Mutational analysis of a nanobody designed against a Rhodopirellula outer membrane efflux protein

The target is an outer membrane efflux protein from Rhodopirellula: MVLLAMTFAFTANSDEPTEEKSALSFNTSDIGKELLDTLADSYELRFQEYRSGRSGPARLLEINRELYEQQRESVAADQRLIVAEQFLARAKEINAIAEIHLKHGTGTRMDLLDTRASQLRATIELENVAAL

The starting binder is a nanobody, numbered sequentially along its chain: QVQLQESGGGLVQAGGSLRLSCAASGSTDSIRNMGWYRQAPGKQRELVAHSFSDASPLYADSVKGRFTISRDNAKNTVYLQMNSLKPEDTAVYYCNADTLDDYLEFDDYWGQGTQVTVSS

The predicted pose of the binder on its target:
Amino acid sequence: MVLLAMTFAFTANSDEPTEEKSALSFNTSDIGKELLDTLADSYELRFQEYRSGRSGPARLLEINRELYEQQRESVAADQRLIVAEQFLARAKEINAIAEIHLKHGTGTRMDLLDTRASQLRATIELENVAAL
Amino acid sequence: QVQLQESGGGLVQAGGSLRLSCAASGSTDSIRNMGWYRQAPGKQRELVAHSFSDASPLYADSVKGRFTISRDNAKNTVYLQMNSLKPEDTAVYYCNADTLDDYLEFDDYWGQGTQVTVSS
């Protein structure tokens, strides 16, 4: 197994021009790295469709969770807090956009409830990780 | 009831800057989110920037990197710093605030608007 030290900083906020990104180091196989890259690319493309109102949040919520789970399994224990914080940040952004979509009539109350539930689960996950 | 008052609009040359302010009064504890919209003649009103209580701001693609929204909760005021202004930014800018009830239904409130005119 080749130890891959990859700098990976991810936030759900696309307006992040001046902040230094947190560096993540992934220790995973070549296939694990390919999965991480694929999930991150999928998240970005689906986020743009969702933000524009061309799609609802359901699949994006699944990709957010899958990306988080793969990242959590791939980082050392001392980076799991950062990964959980990024997961929550993405969930917050998805929910905020669901509020805008509901206000503009391009989203549903069910979408908003789904994104709120996802944000609450990510909050609980972060709290659990922080307590370790 | 929420009342919104915008200020800070005006005429500015391309490349210049303006800072818009919007002060909220009335039942301000009920406000969930505040933001800025704009409407150019003959066009639909569009979102420019939206502030959230617990998420990063949302910006229209056309203004990212040039505009910054911020909020002062103690003053119930939202600001829009507009840098590198272009003639295409010419519009009436409206402050918006919304409330969201327990049934996830919005009421929203609008200011009267402030004109921003960017000359070349």

All structures and binding effects described here are computed estimates that await experimental confirmation.

(1) E105D shortens Glu105 in the binder's CDR3, which only grazes target Arg109. Applied to the starting design, the initial incumbent, it yields a binder predicted to be about equivalent, and it is not kept. Asp105 forms a salt bridge with that arginine, and binder Asp98 gains packing against target Lys103. The new ion pair may repay little more than the cost of removing water from its charges.

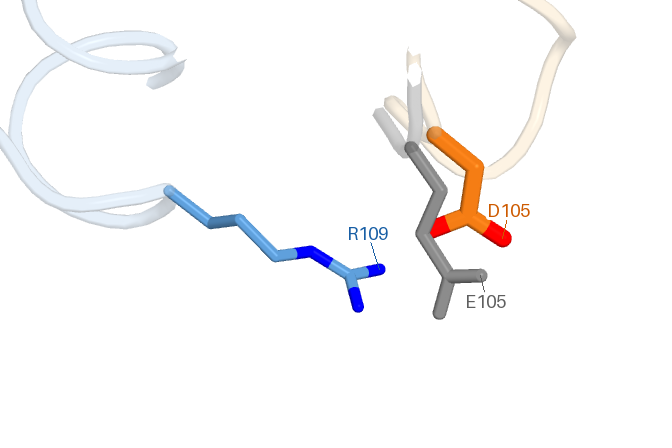
E105D beside target Arg109, with the old side chain in gray, the new one in orange and the target residue in blue. These views use one predicted model apiece and draw its polar contacts as dashes; the text counts only contacts that most of the models share.

(2) L104Y places an aromatic ring in CDR3, where Leu104 rests against target Leu112 and Leu113. Prediction places the variant roughly level with the incumbent, which stands. Tyr104 meets the same two leucines, and binder His50 gains a hydrogen bond to target Lys103. This hydrophobic patch appears to accept a larger residue without rewarding it.

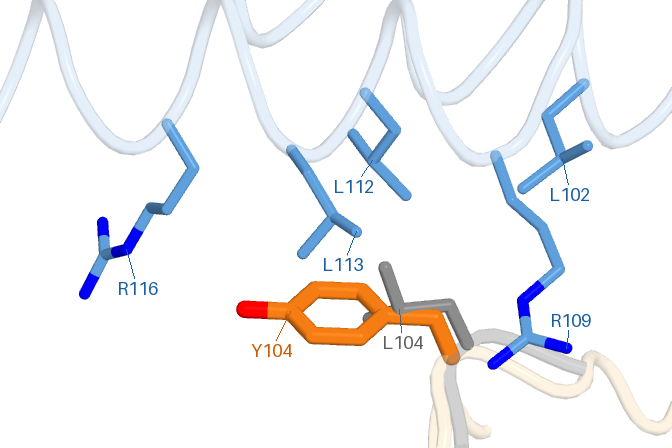
L104Y with target Leu102, Arg109, Leu112, Leu113 and Arg116.

(3) The change is P57G+D98L+L100F+L104V. Pro57 in CDR2 has no stable partner; in CDR3, Asp98 pairs with target Lys103, Leu100 grazes target Glu99 and Leu112, and Leu104 covers the leucine patch. The predicted effect is a far looser hold on the target. No reliable binding orientation emerges. Losing the Asp98 salt bridge is a plausible cause, but the mutations cannot be separated here.

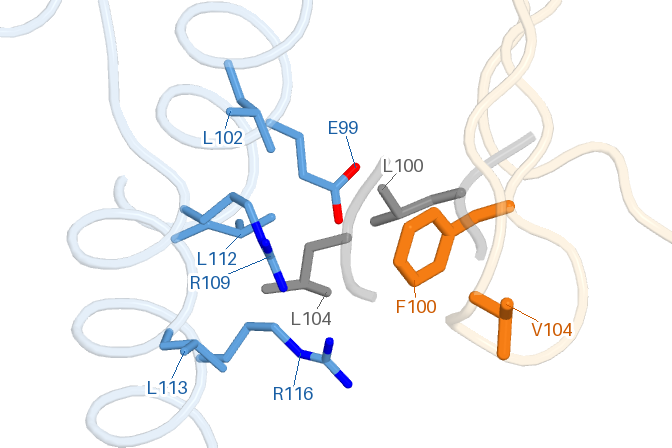
L104V and L100F, laid onto the earlier design's pose, near target Glu99, Leu112 and Leu113.

(4) A55S+P57L+Y59F+E105D joins the mutation of variant 1 to three in CDR2, where Ala55 lies against target Lys92, Pro57 lacks a steady contact and Tyr59 meets target Asp15. Next to the incumbent, this variant is predicted to bind far worse. It cannot be placed on the target with confidence. Since E105D alone is about neutral, suspicion falls on the CDR2 mutations, which may alter the shape of the loop.

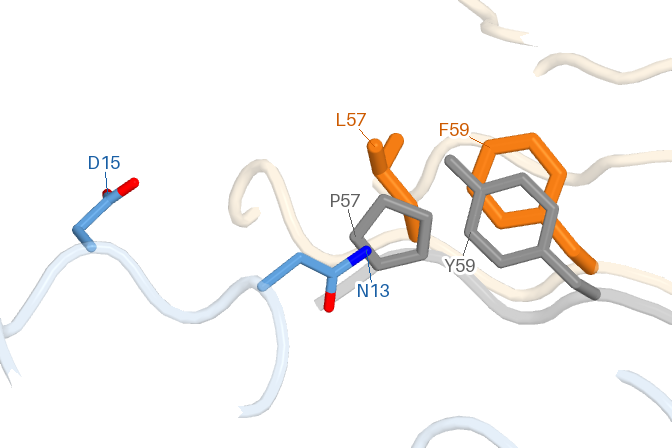
Y59F and P57L with target Asn13 and Asp15.

(5) R32N+N33F+D54Y+S56P alters two loops. In CDR1, Arg32 packs and forms a salt bridge with target Glu99, to which Asn33 hydrogen-bonds; in CDR2, Asp54 hydrogen-bonds to target Gln119 and Ser56 has no regular partner. Set against the incumbent, the variant is a far weaker predicted binder. Its position on the target is unresolved. Several polar contact residues are replaced at once and proline constrains the backbone, so no single mutation can be blamed.

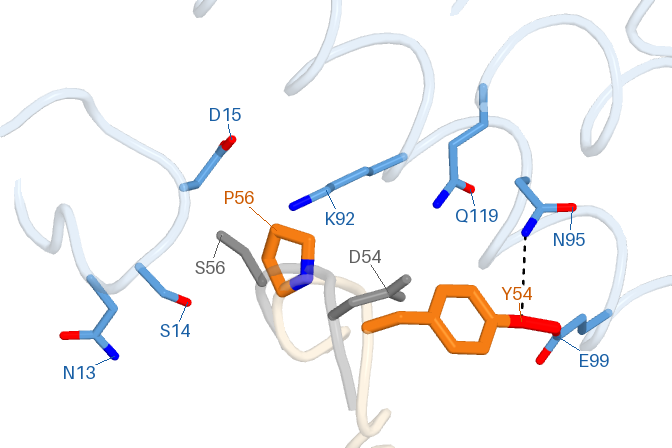
D54Y and S56P among target residues including Asp15, Lys92 and Gln119.

(6) R32Y replaces only the CDR1 arginine that pairs with target Glu99. It seems from the prediction that this mutation is strongly unfavorable to binding. No dependable complex is obtained, so the reason is conjectural: a rigid, bulky ring may fit poorly where a flexible side chain could reach the carboxylate.

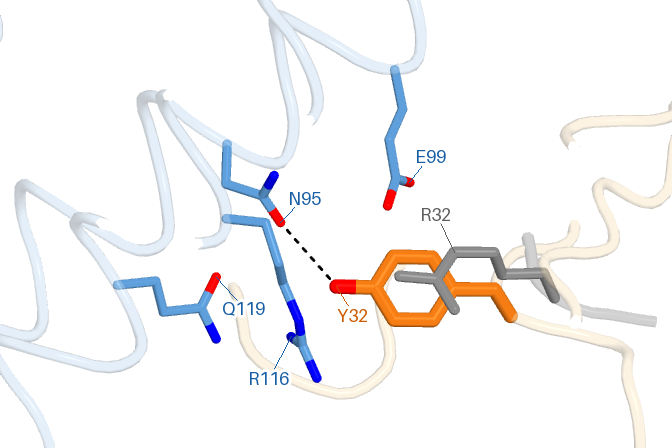
R32Y with target Asn95, Glu99, Arg116 and Gln119.

(7) R32N exchanges the same arginine, with its packing and salt bridge to target Glu99, for a short neutral amide. Applied to the incumbent, it yields a tighter predicted binder and is carried forward. Asn32 hydrogen-bonds to that glutamate, while binder Asp54 and Asp98 gain packing against target Lys92 and Lys103, respectively. A compact donor may satisfy the carboxylate without the bulk of tyrosine or a positive charge near target Arg116. R32N alone therefore does not explain the failure of variant 5.

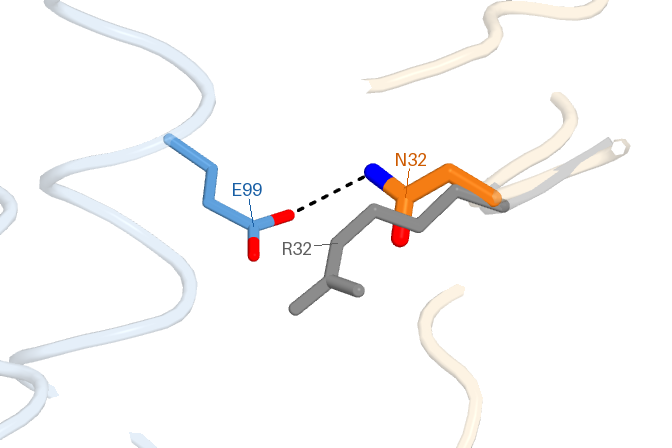
R32N beside target Glu99.

(8) F52V+D54E+Y103S+L104I affects CDR2 and CDR3. Phe52 lies on target Ala96 and Ile100, Asp54 on target Lys92, and Leu104 on target Arg109, Leu112 and Leu113; Tyr103 makes a backbone hydrogen bond with that arginine. Prediction places the variant far below the incumbent. The binder shifts, with Val52 adding target Ile97, Glu54 making only glancing contacts, Ser103 keeping the backbone bond and Ile104 trading target Arg109 for Arg116. Loss of the Phe52 ring may unseat it, although this combination cannot establish that.

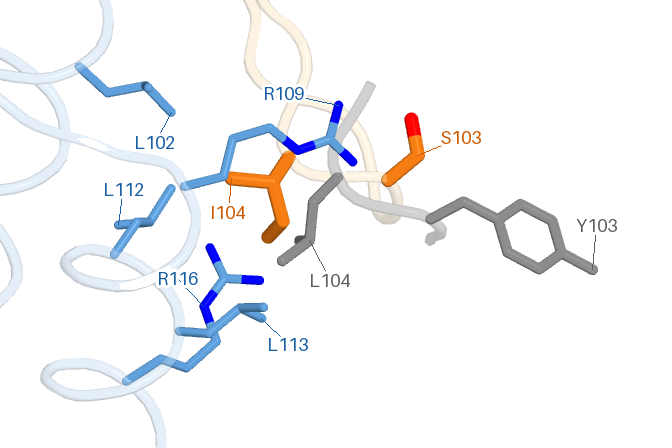
L104I and Y103S with target Leu102, Arg109, Leu112, Leu113 and Arg116.

(9) The change is L100R, at a CDR3 leucine that lightly brushes target Glu99, Leu112 and Arg116. The computed effect is a looser hold than the incumbent's. Arg100 forms a salt bridge with target Glu99, and binder Leu58, Tyr103 and Asp108 gain packing, but the hydrogen bonds from Asn32 to target Glu99 and from Tyr103 to target Arg109 disappear. The arginine probably competes for a glutamate that already has partners.

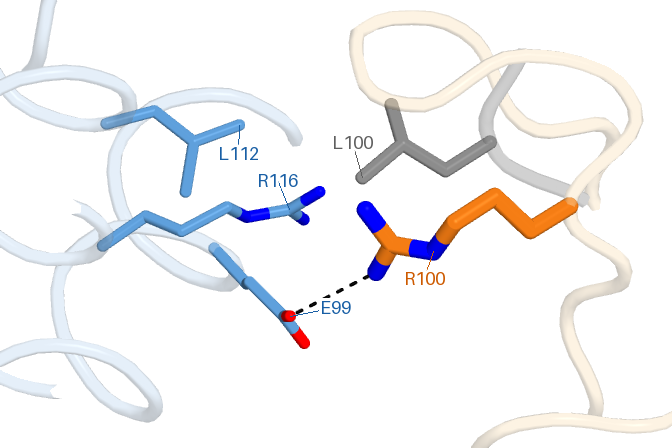
L100R with target Glu99, Leu112 and Arg116.

(10) H50F replaces the CDR2 histidine that rests on target Ile100. Next to the incumbent, the variant is predicted to bind better, and it becomes the new incumbent. Phe50 keeps the contact, binder framework residue Leu47 joins it on the same isoleucine, and binder Asp108 gains packing against target Lys103. A nonpolar ring likely suits the aliphatic isoleucine better than a polar imidazole, which is costlier to withdraw from water.

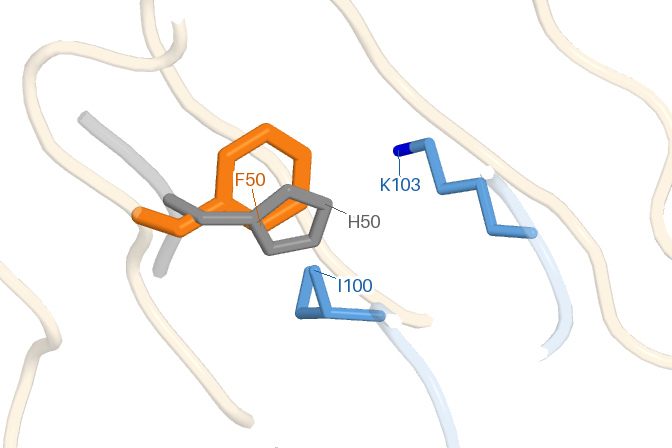
H50F with target Ile100 and Lys103.

(11) D29F+N32R+F50H+T99I reverts Asn32, bonded to target Glu99, and Phe50, seated on target Ile100, and also changes Asp29 in CDR1 and Thr99 in CDR3, neither in steady contact. Set against the incumbent, the variant is a far weaker binder by prediction. Arg32 regains its salt bridge but lies near the like charge of target Arg116, and although His50 still meets target Ile100, binder Leu47 leaves it. Phe29 and Ile99 find no partners. Undoing two favorable mutations probably accounts for at least part of the loss.

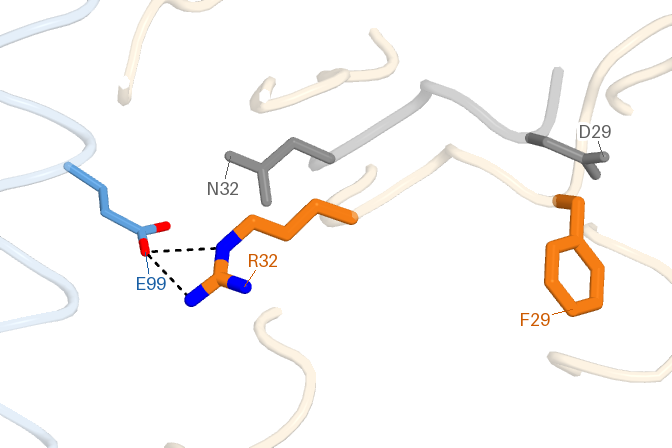
N32R and D29F with target Glu99.

(12) F52Y adds a hydroxyl to the CDR2 ring that covers target Ala96 and Ile100. It seems that this small addition, placed in the incumbent, is highly unfavorable to predicted binding. The binder moves, Tyr52 keeps only the alanine, and binder Leu47 and Leu58 lose target Ile100 and Arg51, respectively. The site apparently has little room for a longer, more polar side chain.

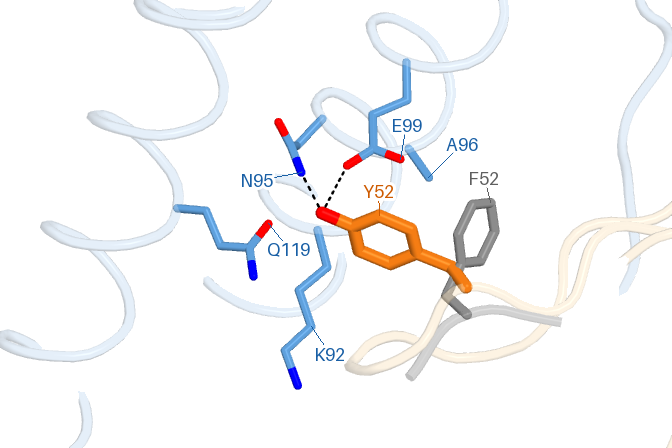
F52Y, with the old binder laid onto the new pose, near target Lys92, Asn95, Ala96, Glu99 and Gln119.

(13) F52V substitutes a small branched side chain for the same ring over target Ala96 and Ile100. Applied to the incumbent, it yields a far looser predicted binder. Val52 reaches only the alanine and the binder again shifts: Asp54 trades its bond to target Gln119 for a backbone bond with target Lys92, and Leu58 moves from target Arg51 to Glu93. Together with variants 8 and 12, this suggests that position 52 needs the shape of phenylalanine as well as its hydrophobicity.

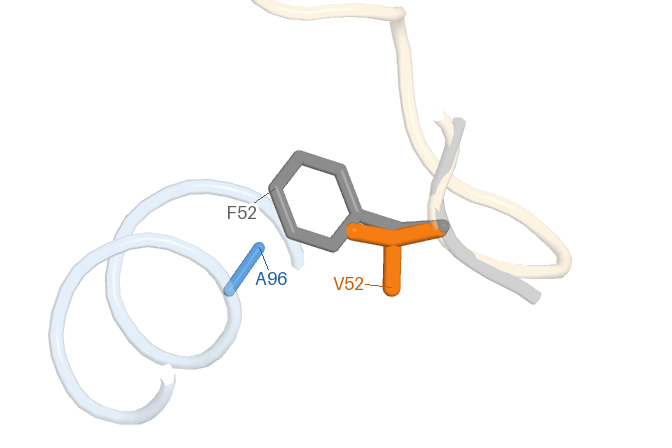
F52V beside target Ala96, with the old binder laid onto the new pose.

(14) L104V trims the CDR3 leucine lying against target Arg109, Leu112 and Leu113. Prediction places it about level with the incumbent, so leucine stays. Val104 gives up that packing and makes a backbone hydrogen bond with the arginine. Binder Leu47 and Tyr103 gain contacts with target His104 and Arg116, respectively, while Asn32 loses its bond to target Glu99. These changes may cancel, and as in variant 2 the position appears tolerant.

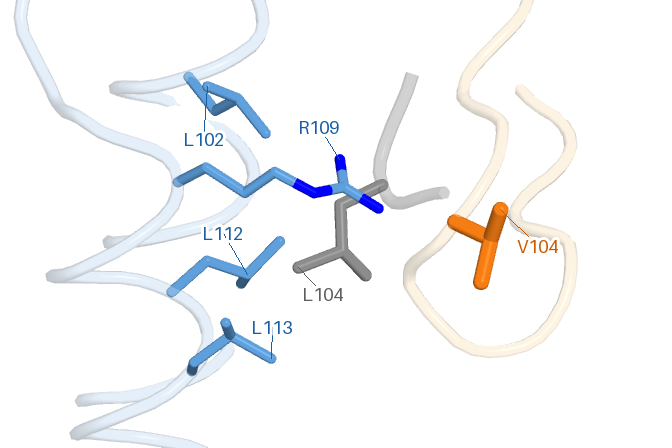
L104V with target Leu102, Arg109, Leu112 and Leu113.

(15) The change is A55E, at the CDR2 alanine that sits against target Lys92. The expected effect on the binder's hold is a large loosening. Glu55 touches target Lys92 and Ala96 without forming a salt bridge, and the binder shifts. Phe50 gains target Lys103, but Asn32, Leu47 and Asp54 lose their respective contacts with target Glu99, Ile100 and Gln119. A long, charged side chain probably does not fit where a methyl group does, even beside a lysine.

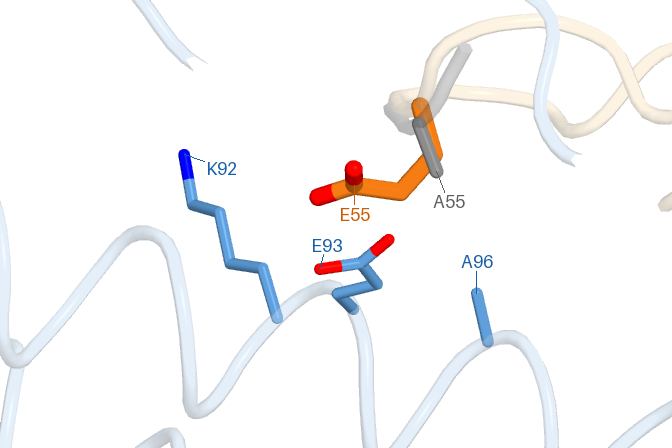
A55E, with the old binder laid onto the new pose, near target Lys92, Glu93 and Ala96.

(16) S53Q+D54E+L58M+T99R changes two CDR2 contact residues, Asp54, hydrogen-bonded to target Gln119, and Leu58, resting on target Arg51. Ser53 in CDR2 and Thr99 in CDR3 have no lasting contact. Set against the incumbent, the variant is a stronger predicted binder, and all four mutations are carried forward. Glu54 and Met58 keep the same partners, Gln53 and Arg99 acquire none, and binder Asp98 and Asp108 lose packing against target Lys103. The contacts do not explain the gain, which belongs to the set as a whole.

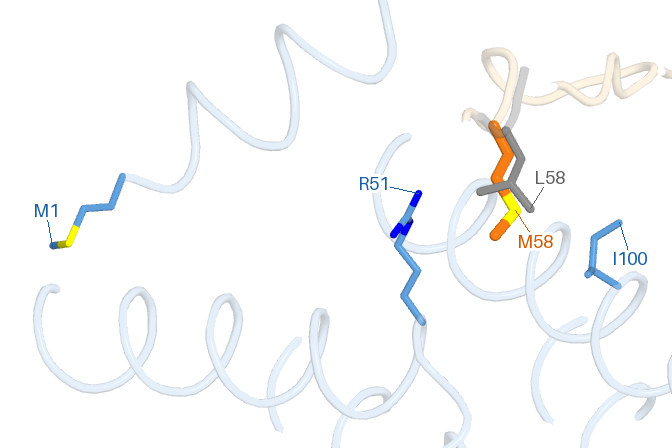
L58M with target Met1, Arg51 and Ile100.

(17) A55D introduces a shorter acid in place of the CDR2 alanine against target Lys92. It seems that this mutation, in the new incumbent, is very unfavorable to modelled binding. Asp55 only skims the target, Asn32 and Glu54 lose their hydrogen bonds to target Glu99 and Gln119, and Met58 moves from target Arg51 to Ile97. Since both acids fare badly, added bulk, negative charge beside the binder's acidic residue 54, or both may be responsible.

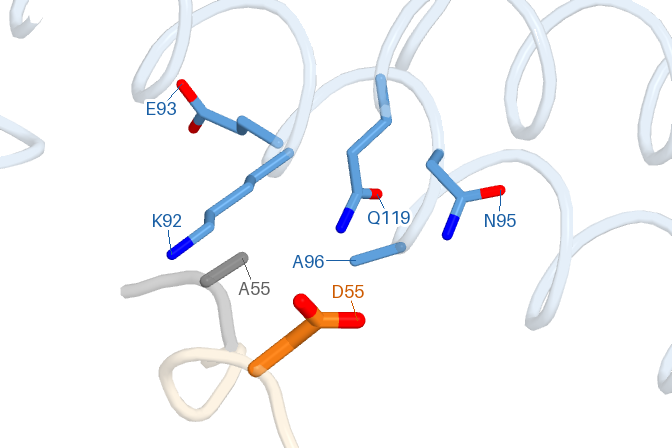
A55D with target Lys92, Glu93, Asn95, Ala96 and Gln119.

(18) S56L puts a hydrophobic side chain in CDR2, where Ser56 has no consistent contact with the target. Next to the incumbent, the variant is predicted to bind about equally well, and it is not adopted. Leu56 also finds no steady partner, so its added nonpolar surface presumably goes unused.

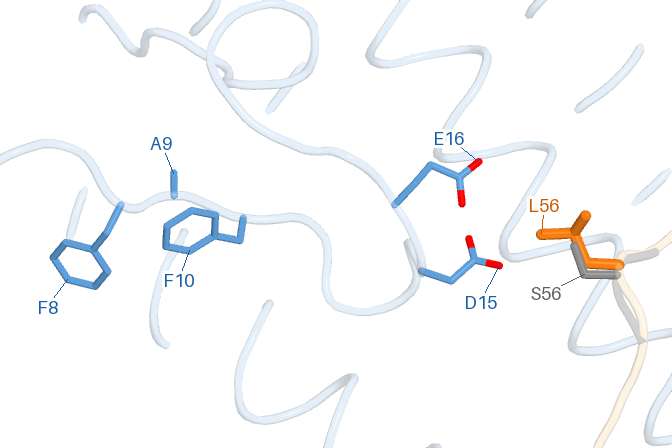
S56L with target Phe8, Ala9, Phe10, Asp15 and Glu16.

The best design overall is variant 16, which carries R32N+H50F+S53Q+D54E+L58M+T99R. It is predicted to bind far better than the starting design, with moderate confidence in the modelled interface.

Its sequence is: QVQLQESGGGLVQAGGSLRLSCAASGSTDSINNMGWYRQAPGKQRELVAFSFQEASPMYADSVKGRFTISRDNAKNTVYLQMNSLKPEDTAVYYCNADRLDDYLEFDDYWGQGTQVTVSS

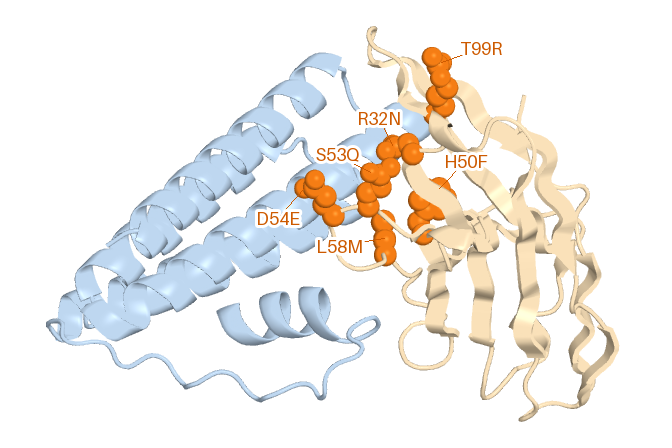
The final complex, with the target in pale blue, the binder in pale orange and the side chains that differ from the start as orange spheres.

The predictions favor a nonpolar center on the target's helical surface, with binder Leu47, Phe50 and Phe52 gathered around target Ile100. Phenylalanine is preferred to histidine at position 50, and strongly preferred to tyrosine or valine at position 52, which also covers target Ala96. Position 55, against target Lys92, does best as a small, uncharged alanine. Target Glu99 is well served by the compact hydrogen-bond donors Asn32 and Asn33 of the binder.

Around this center, the favored design meets target Lys103 with Asn96, Asp98 and Asp108, target Arg109 with Glu105 and backbone bonds from residues 103 and 104, and target Arg51 with Met58, Tyr59 and Asp61. Binder Tyr37 and Glu54 hydrogen-bond to target His104 and Gln119, respectively, and Phe106 lies across target Glu99, Leu102 and Lys103. Most of these positions are never varied alone, so their requirements are inferred from the modelled contacts. Binder positions 56, 104 and 105 tolerate the single substitutions tried, without clear benefit.

The predictions argue against tyrosine at binder position 32, an acid at 55, arginine at 100 and either tested replacement of Phe52. An added salt bridge does not by itself improve predicted binding. What the predictions favor is a binder that keeps its nonpolar rings seated on target Ile100 while preserving the surrounding hydrogen bonds.